Interviewer: The target is a histidine kinase from a Poribacteria bacterium, possibly one domain of it: MIHTLVRDWMAQELSTAEPQTEIVEAYQLMLTDQIRRLPVVTANRLVGIVTLSDLYRVFDLLSNTEQTLSQKLEQMTVGEVMTPDPVTVAEDATVGEAAQKMLENKISGLPVVDPVGVNLVGIITESDIFRIVAQEWSTRRHGSIQLPRRST

The starting minibinder is: SEGIQLYKDLIEQLKKNGVPEIVITFLTLRIQDIAQILKDNEGDEENEEYKYQAEKLLQLLKKQGVKITLEELKKIIKDLANQ

Computed backbone of the complex, before any changes:
């Protein structure tokens, strides 16, 4: 599917955070919505991304200090722990372009932005890429294309 | 089950030790996430991410004064993964 667009496969029902969102709230949202990454926006403009791994790293670091852990956790915001200016893909890009960006940057999910590159419109992941390849194999009925091995 | 009882005992130890509720929340949500990692890997306890996360969690729990072995923690995670 050389013409398969990111917008056709991206997740559009998004949970997001703002830079001032408390990390505890972001953590609860990720687990409630069963997501491992949360785009961070200001007035619909993408400004960062935060992951469960980021939150684990912060918690681990804080637990190694003599400071009051609960007070620090309650005061920390998404803006303090997020990756600012994340790598993105446009919604009108091809799925192949998204996959290439994931490989080049060694990341498993990309925020999707409008063609101007400003507003968050979705997210596309390695799991989405795998689903596309699996469907492409099934619909082509062609034995020369092999499905990717499962990475997990 | 044995793992579920150990989990309840773990939570009670945290409360008895005066661990703040927000910290208990972070720890219990992390336990649930590790259980999902194990489930996503078909119960393979040799999975490297599972082993790393379980050992890291054990150290965090010990810092909170929890008396638990790695095997007991793995039992909790395994039984939660099977629910």
């Amino acid at each position: 599917m050389i013409h398969t667009l990111v917008r056709d496969w991206m997740a559009q029902e998004l949970s997001t955070a703002e830079p001032q969102t408390e990390i505890v709230e972001a953590y609860q949202l990720m687990l409630t919505d069963q997501i491992r990454r949360l785009p961070v926006v200001t007035a619909n403009r993408l400004v960062g991304i935060v992951t469960l791994s980021d939150l684990y790293r912060v918690f681990d670091l804080l637990s190694n200090t003599e400071q009051t852990l609960s007070q620090k956790l309650e005061q920390m915001t998404v803006g303090e722990v997020m990756t600012p200016d994340p790598v993105t893909v446009a919604e009108d890009a091809t799925v192949g372009e998204a996959a290439q960006k994931m490989l080049e940057n060694k990341i498993s999910g990309l925020p999707v932005v409008d063609p101007v590159g400003v507003n968050l419109v979705g997210i596309i992941t390695e799991s989405d890429i795998f689903r596309i390849v699996a469907q492409e194999w099934s619909t082509r009925r062609h034995g020369s294309i092999q499905l990717p091995r499962r990475s997990t | 089950s044995e793992g579920i009882q150990l989990y309840k005992d773990l939570i009670e130890q945290l409360k008895k030790n005066g661990v703040p509720e927000i910290v208990i929340t972070f720890l219990t949500l992390r336990i649930q996430d590790i259980a999902q990692i194990l489930k996503d890997n078909e119960g393979d306890e040799e999975n490297e991410e599972y082993k790393y996360q379980a050992e890291k969690l054990l150290q965090l729990l010990k810092k909170q004064g929890v008396k638990i072995t790695l095997e007991e923690l793995k039992k909790i995670i395994k039984d939660l993964a099977n629910q």

Designer: Every structure and every effect on binding here is a computed prediction, not a measurement.

Interviewer: True or false: with Arg30Pro, the binder no longer binds as well as the starting design, our reference.

Designer: True, it is predicted to bind less well. Arg30, in the binder's second helix, makes a salt bridge with target Asp60, a backbone hydrogen bond to Tyr27 and a contact with Tyr56. The mutant has no reliable pose; proline removes the charge and probably distorts the helix.

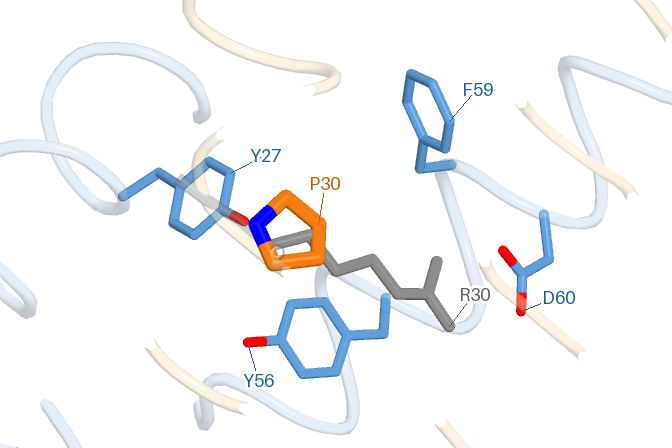
Arg30Pro laid onto the reference pose, with the old side chain gray, the new one orange, and target Tyr27, Tyr56, Phe59 and Asp60 blue. These views use one predicted model apiece and draw its polar contacts as dashes; the text follows the consensus of the predictions, so the two can differ.

Interviewer: Might Pro20Ser make this a weaker binder?

Designer: Stronger, in fact, by prediction, so it becomes the reference. The binder's loop proline rests against target Ser70, whereas serine only grazes it. The contacts don't explain the gain.

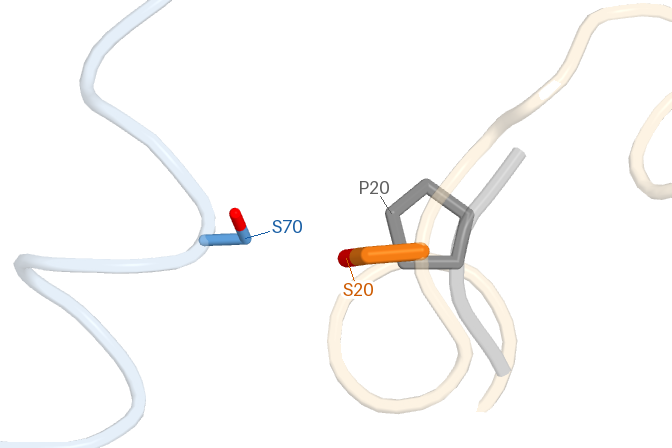
Pro20Ser beside target Ser70.

Interviewer: True or false: Phe26Tyr would boost affinity.

Designer: False; predicted affinity falls sharply. Phe26, in the binder's second helix, nestles among target Ile23, Val24, Tyr27, Phe59 and Leu73. The mutant cannot be placed with confidence, perhaps because burying a hydroxyl in this greasy patch is costly.

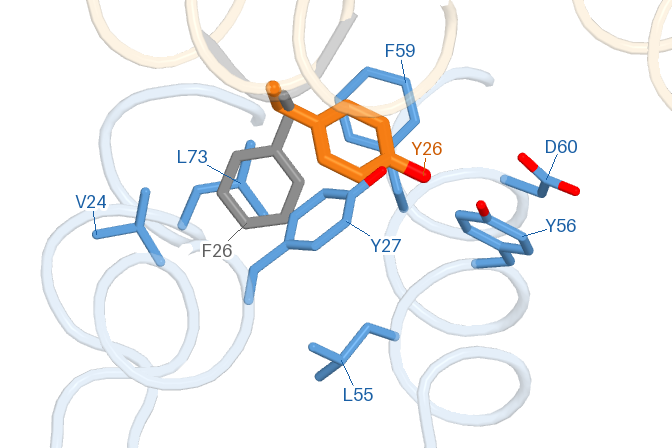
Phe26Tyr laid onto the reference pose, among target residues including Val24, Tyr27, Phe59 and Leu73.

Interviewer: Good or bad for binding: Arg30Pro, now alongside Ser20?

Designer: Very bad, the prediction says. Arginine's links to target Tyr27, Tyr56 and Asp60 again give way to an uncertain pose, consistent with proline suiting this helix poorly.

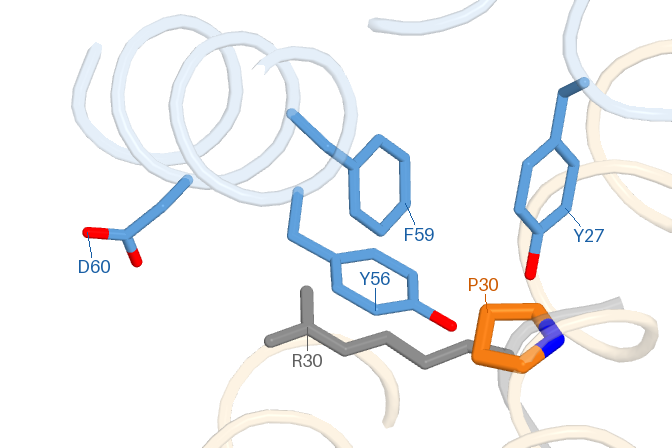
Arg30Pro with target Tyr27, Tyr56, Phe59 and Asp60.

Interviewer: True or false: with Lys63Ala, the binder falls short of the reference.

Designer: True, modelled binding is weaker. Lys63, in the binder's third helix, hydrogen-bonds to target Asn64. Alanine keeps no lasting contact, presumably lacking the reach and the polar tip.

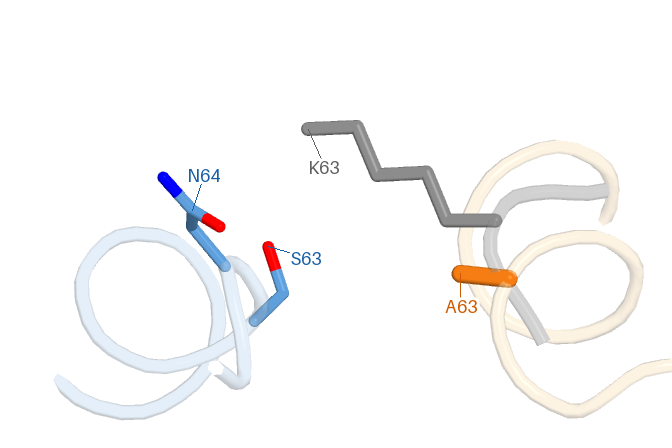
Lys63Ala near target Ser63 and Asn64.

Interviewer: Could you tell me whether Lys56Leu weakens binding?

Designer: Yes, it is predicted to be far weaker. Lys56, also in the third helix, lies against target Asp60, while the mutant finds no convincing pose. A hydrophobic leucine is probably a poor neighbour for that acid.

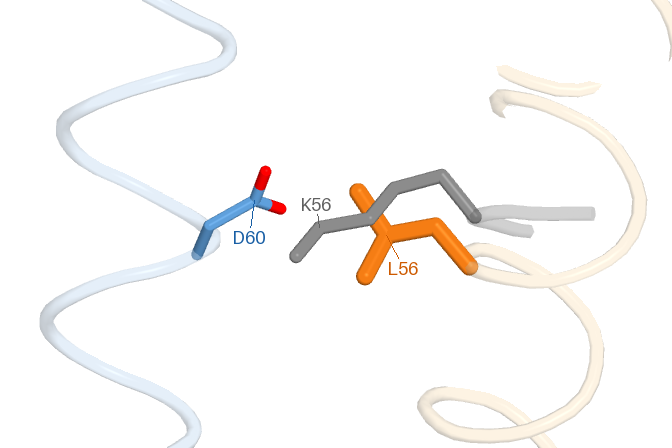
Lys56Leu beside target Asp60.

Interviewer: True or false: Ser20Met would raise affinity.

Designer: False; computed affinity drops steeply. The loop serine just brushes target Ser70, and with methionine the binder's placement becomes uncertain. So light a contact doesn't explain so large a loss.

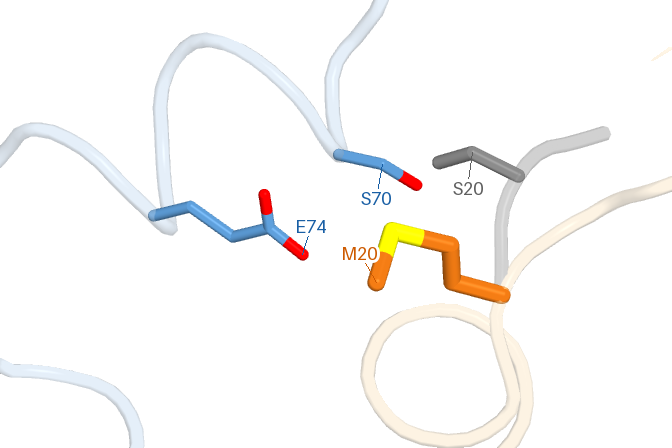
Ser20Met near target Ser70 and Glu74.

Interviewer: Is Arg30His good or bad for binding?

Designer: Very bad, as modelled, with no dependable pose. Histidine is shorter than arginine and mostly neutral, so it probably cannot reproduce the salt bridge to target Asp60 while lying against Tyr56.

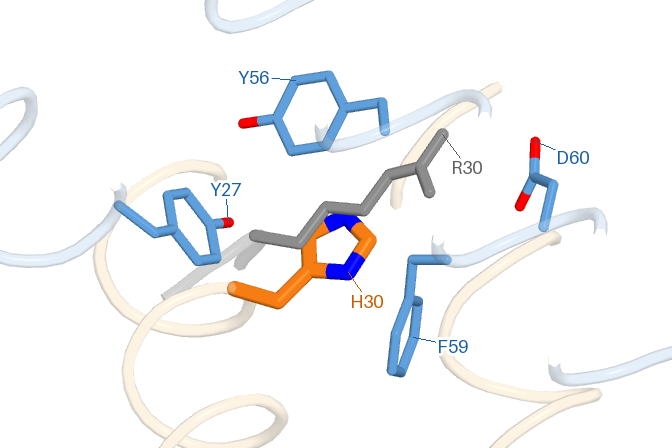
Arg30His with target Tyr27, Tyr56, Phe59 and Asp60.

Interviewer: True or false: Val23Tyr binds less well than the reference.

Designer: True, far less well in the prediction. Val23, in the binder's second helix, fits against target Phe59, Leu69 and Ser70. Tyrosine leaves the pose unresolved, and may be too large for that space.

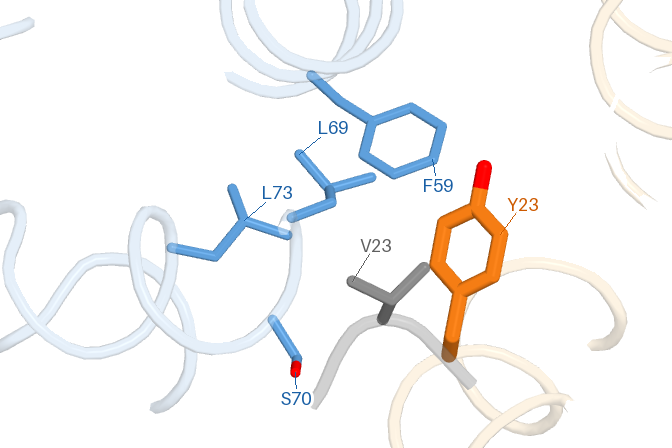
Val23Tyr among target Phe59, Leu69, Ser70 and Leu73.

Interviewer: I wonder whether Arg30Ile makes a weaker binder.

Designer: Yes, a much weaker one is expected, with no trustworthy pose. Isoleucine offers hydrophobic bulk but nothing to pair with target Asp60. Together with proline and histidine, it suggests that arginine's length and charge matter here.

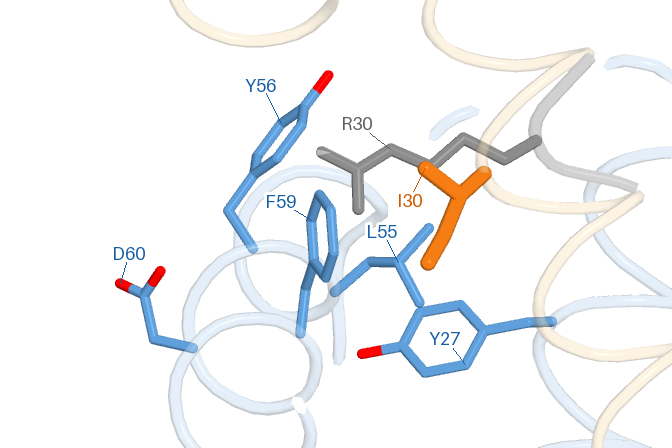
Arg30Ile with target Tyr27, Leu55, Tyr56, Phe59 and Asp60.

Interviewer: True or false: Lys56Ala would improve affinity.

Designer: False; predicted affinity goes down. Lysine's contact with target Asp60 disappears, and alanine makes no stable replacement. Since leucine also loses ground, a positive charge near that acid seems useful.

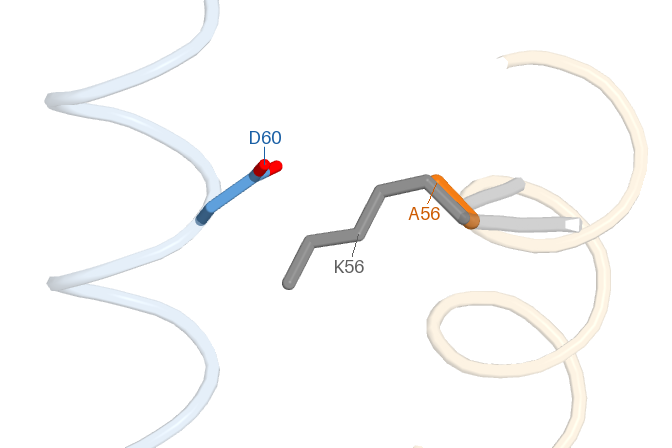
Lys56Ala beside target Asp60.

Interviewer: Good or bad for binding: Phe26Trp?

Designer: Neither; predicted binding is about the same, so Phe26 stays. Tryptophan keeps phenylalanine's partners, adding target Leu55 and a backbone hydrogen bond to Tyr27. Elsewhere, binder Leu60 meets target Asp60, while binder Asp33 stops leaning on target Tyr56. The patch apparently accepts a larger ring without rewarding it, so size alone is unlikely to explain the tyrosine result.

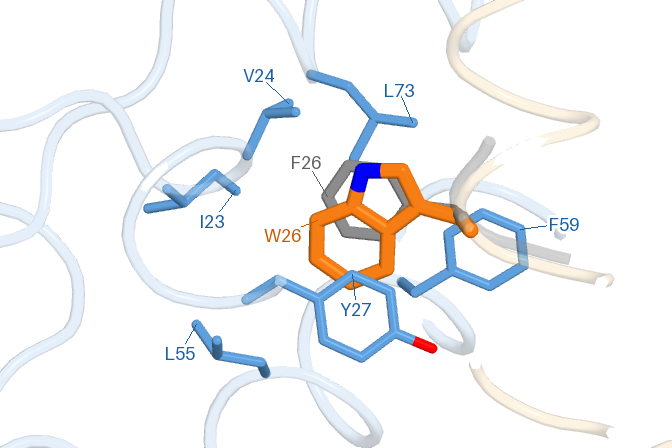
Phe26Trp among target Ile23, Val24, Tyr27, Leu55, Phe59 and Leu73.

Interviewer: True or false: with Leu27Pro, the binder no longer matches the reference.

Designer: True, computed binding is far poorer. Binder Leu27 touches target Phe59, and the mutant has no settled pose. Proline lacks the backbone hydrogen a helix needs, so it may also displace neighbouring Phe26 and Arg30 on the second helix.

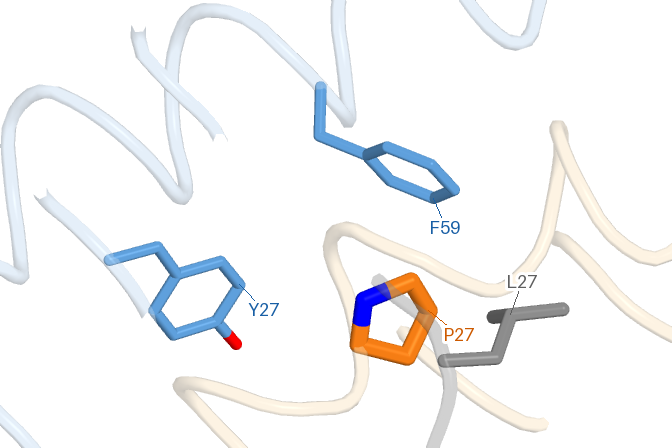
Leu27Pro laid onto the reference pose, near target Tyr27 and Phe59.

Interviewer: Would you say Ser20Tyr weakens the binder?

Designer: Yes, it is predicted to be weaker. Tyrosine sits against target Ser70, which serine hardly reaches, so fuller contact need not help. Serine outdoes proline, methionine and tyrosine, suggesting that this loop prefers something small and polar.

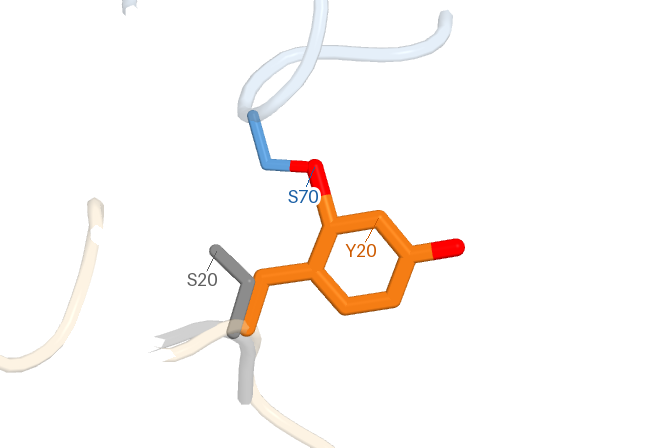
Ser20Tyr beside target Ser70.

Interviewer: True or false: Gln59Glu would boost affinity.

Designer: True, predicted affinity goes up, and this mutant becomes the reference. At this stage neither side chain, on the binder's third helix, keeps a consistent contact with the target, so the contacts leave the gain unexplained.

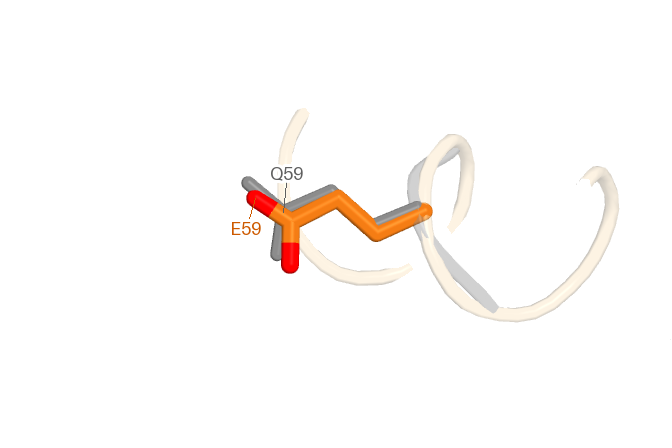
Gln59Glu, with no target residue close enough to draw.

Interviewer: Is Ile22Lys good or bad for binding?

Designer: Good, by prediction, and it joins the reference. Ile22, in the binder's second helix, lies against target Val24, Ser70, Leu73 and Glu74. Lysine keeps the Glu74 contact and forms a salt bridge with target Glu22, so a positive charge plausibly suits this acidic spot.

Other contacts shift too. Binder Phe26 trades target Ile23 for Leu62, binder Arg30 settles against target Tyr27 and Phe59, and binder Val23 and Leu27 both leave Phe59. The salt bridge may therefore be only part of the reason.

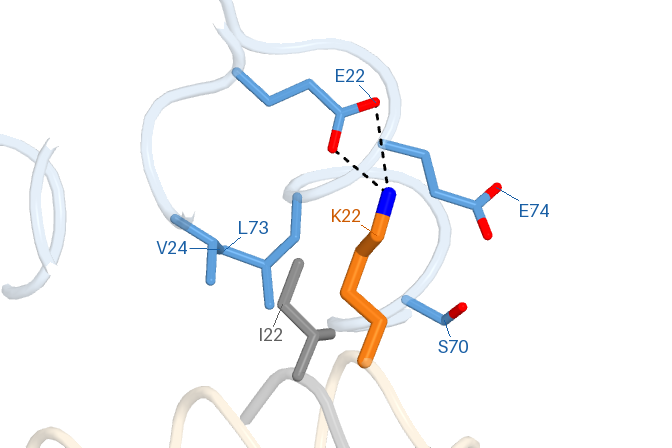
Ile22Lys with target Glu22, Val24, Ser70, Leu73 and Glu74.

Interviewer: True or false: with Lys51Gln, the binder holds on less well than the reference.

Designer: False; it is expected to bind about as well, and Lys51 stays. Neither residue at this third-helix position engages the target steadily. Binder Gln53 loses its contact with target Tyr56, at no evident cost.

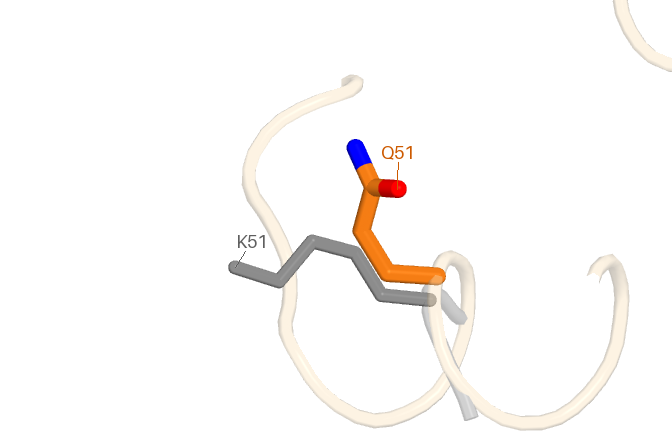
Lys51Gln, with no target residue near enough to draw.

Interviewer: Which design comes out best overall?

Designer: The one carrying Pro20Ser, Gln59Glu and Ile22Lys. It is predicted to bind far better than the start, with a confidently modelled interface: SEGIQLYKDLIEQLKKNGVSEKVITFLTLRIQDIAQILKDNEGDEENEEYKYQAEKLLELLKKQGVKITLEELKKIIKDLANQ

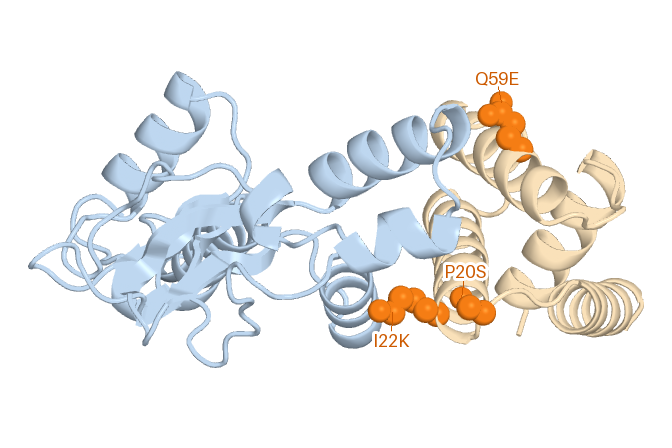
The final complex, with the target pale blue, the binder pale orange and side chains that differ from the start as orange spheres.

Interviewer: So what does this target want from a binder?

Designer: The predictions favor an unbroken second helix with a hydrophobic centre. In the final design, binder Phe26 sits among target Val24, Tyr27, Phe59, Leu62, Leu69 and Leu73; tryptophan does about as well there in an earlier background. Compact Val23 meets target Leu69 and Ser70. Binder Leu29 covers target Tyr27, Gln28 and Leu31, and binder Asp33 hydrogen-bonds to target Tyr27 and Tyr56, though no mutant tests these two.

Around that centre, they favor long, positive side chains on the binder: Lys22 by target Glu22 and Glu74, Lys56 by target Asp60, and Lys63 by target Ser63. Arg30 beats every replacement tried, although it ends up against target Tyr27 and Phe59 without its earlier salt bridge, so its reach may matter as much as its charge. They also favor a small serine at binder position 20 and glutamate at 59, which hydrogen-bonds to target Ser63 in the final model.

The binder changes they disfavor are proline in the second helix, tyrosine at 23 or 26, bulky residues at 20, and shorter, uncharged replacements at 30, 56 or 63.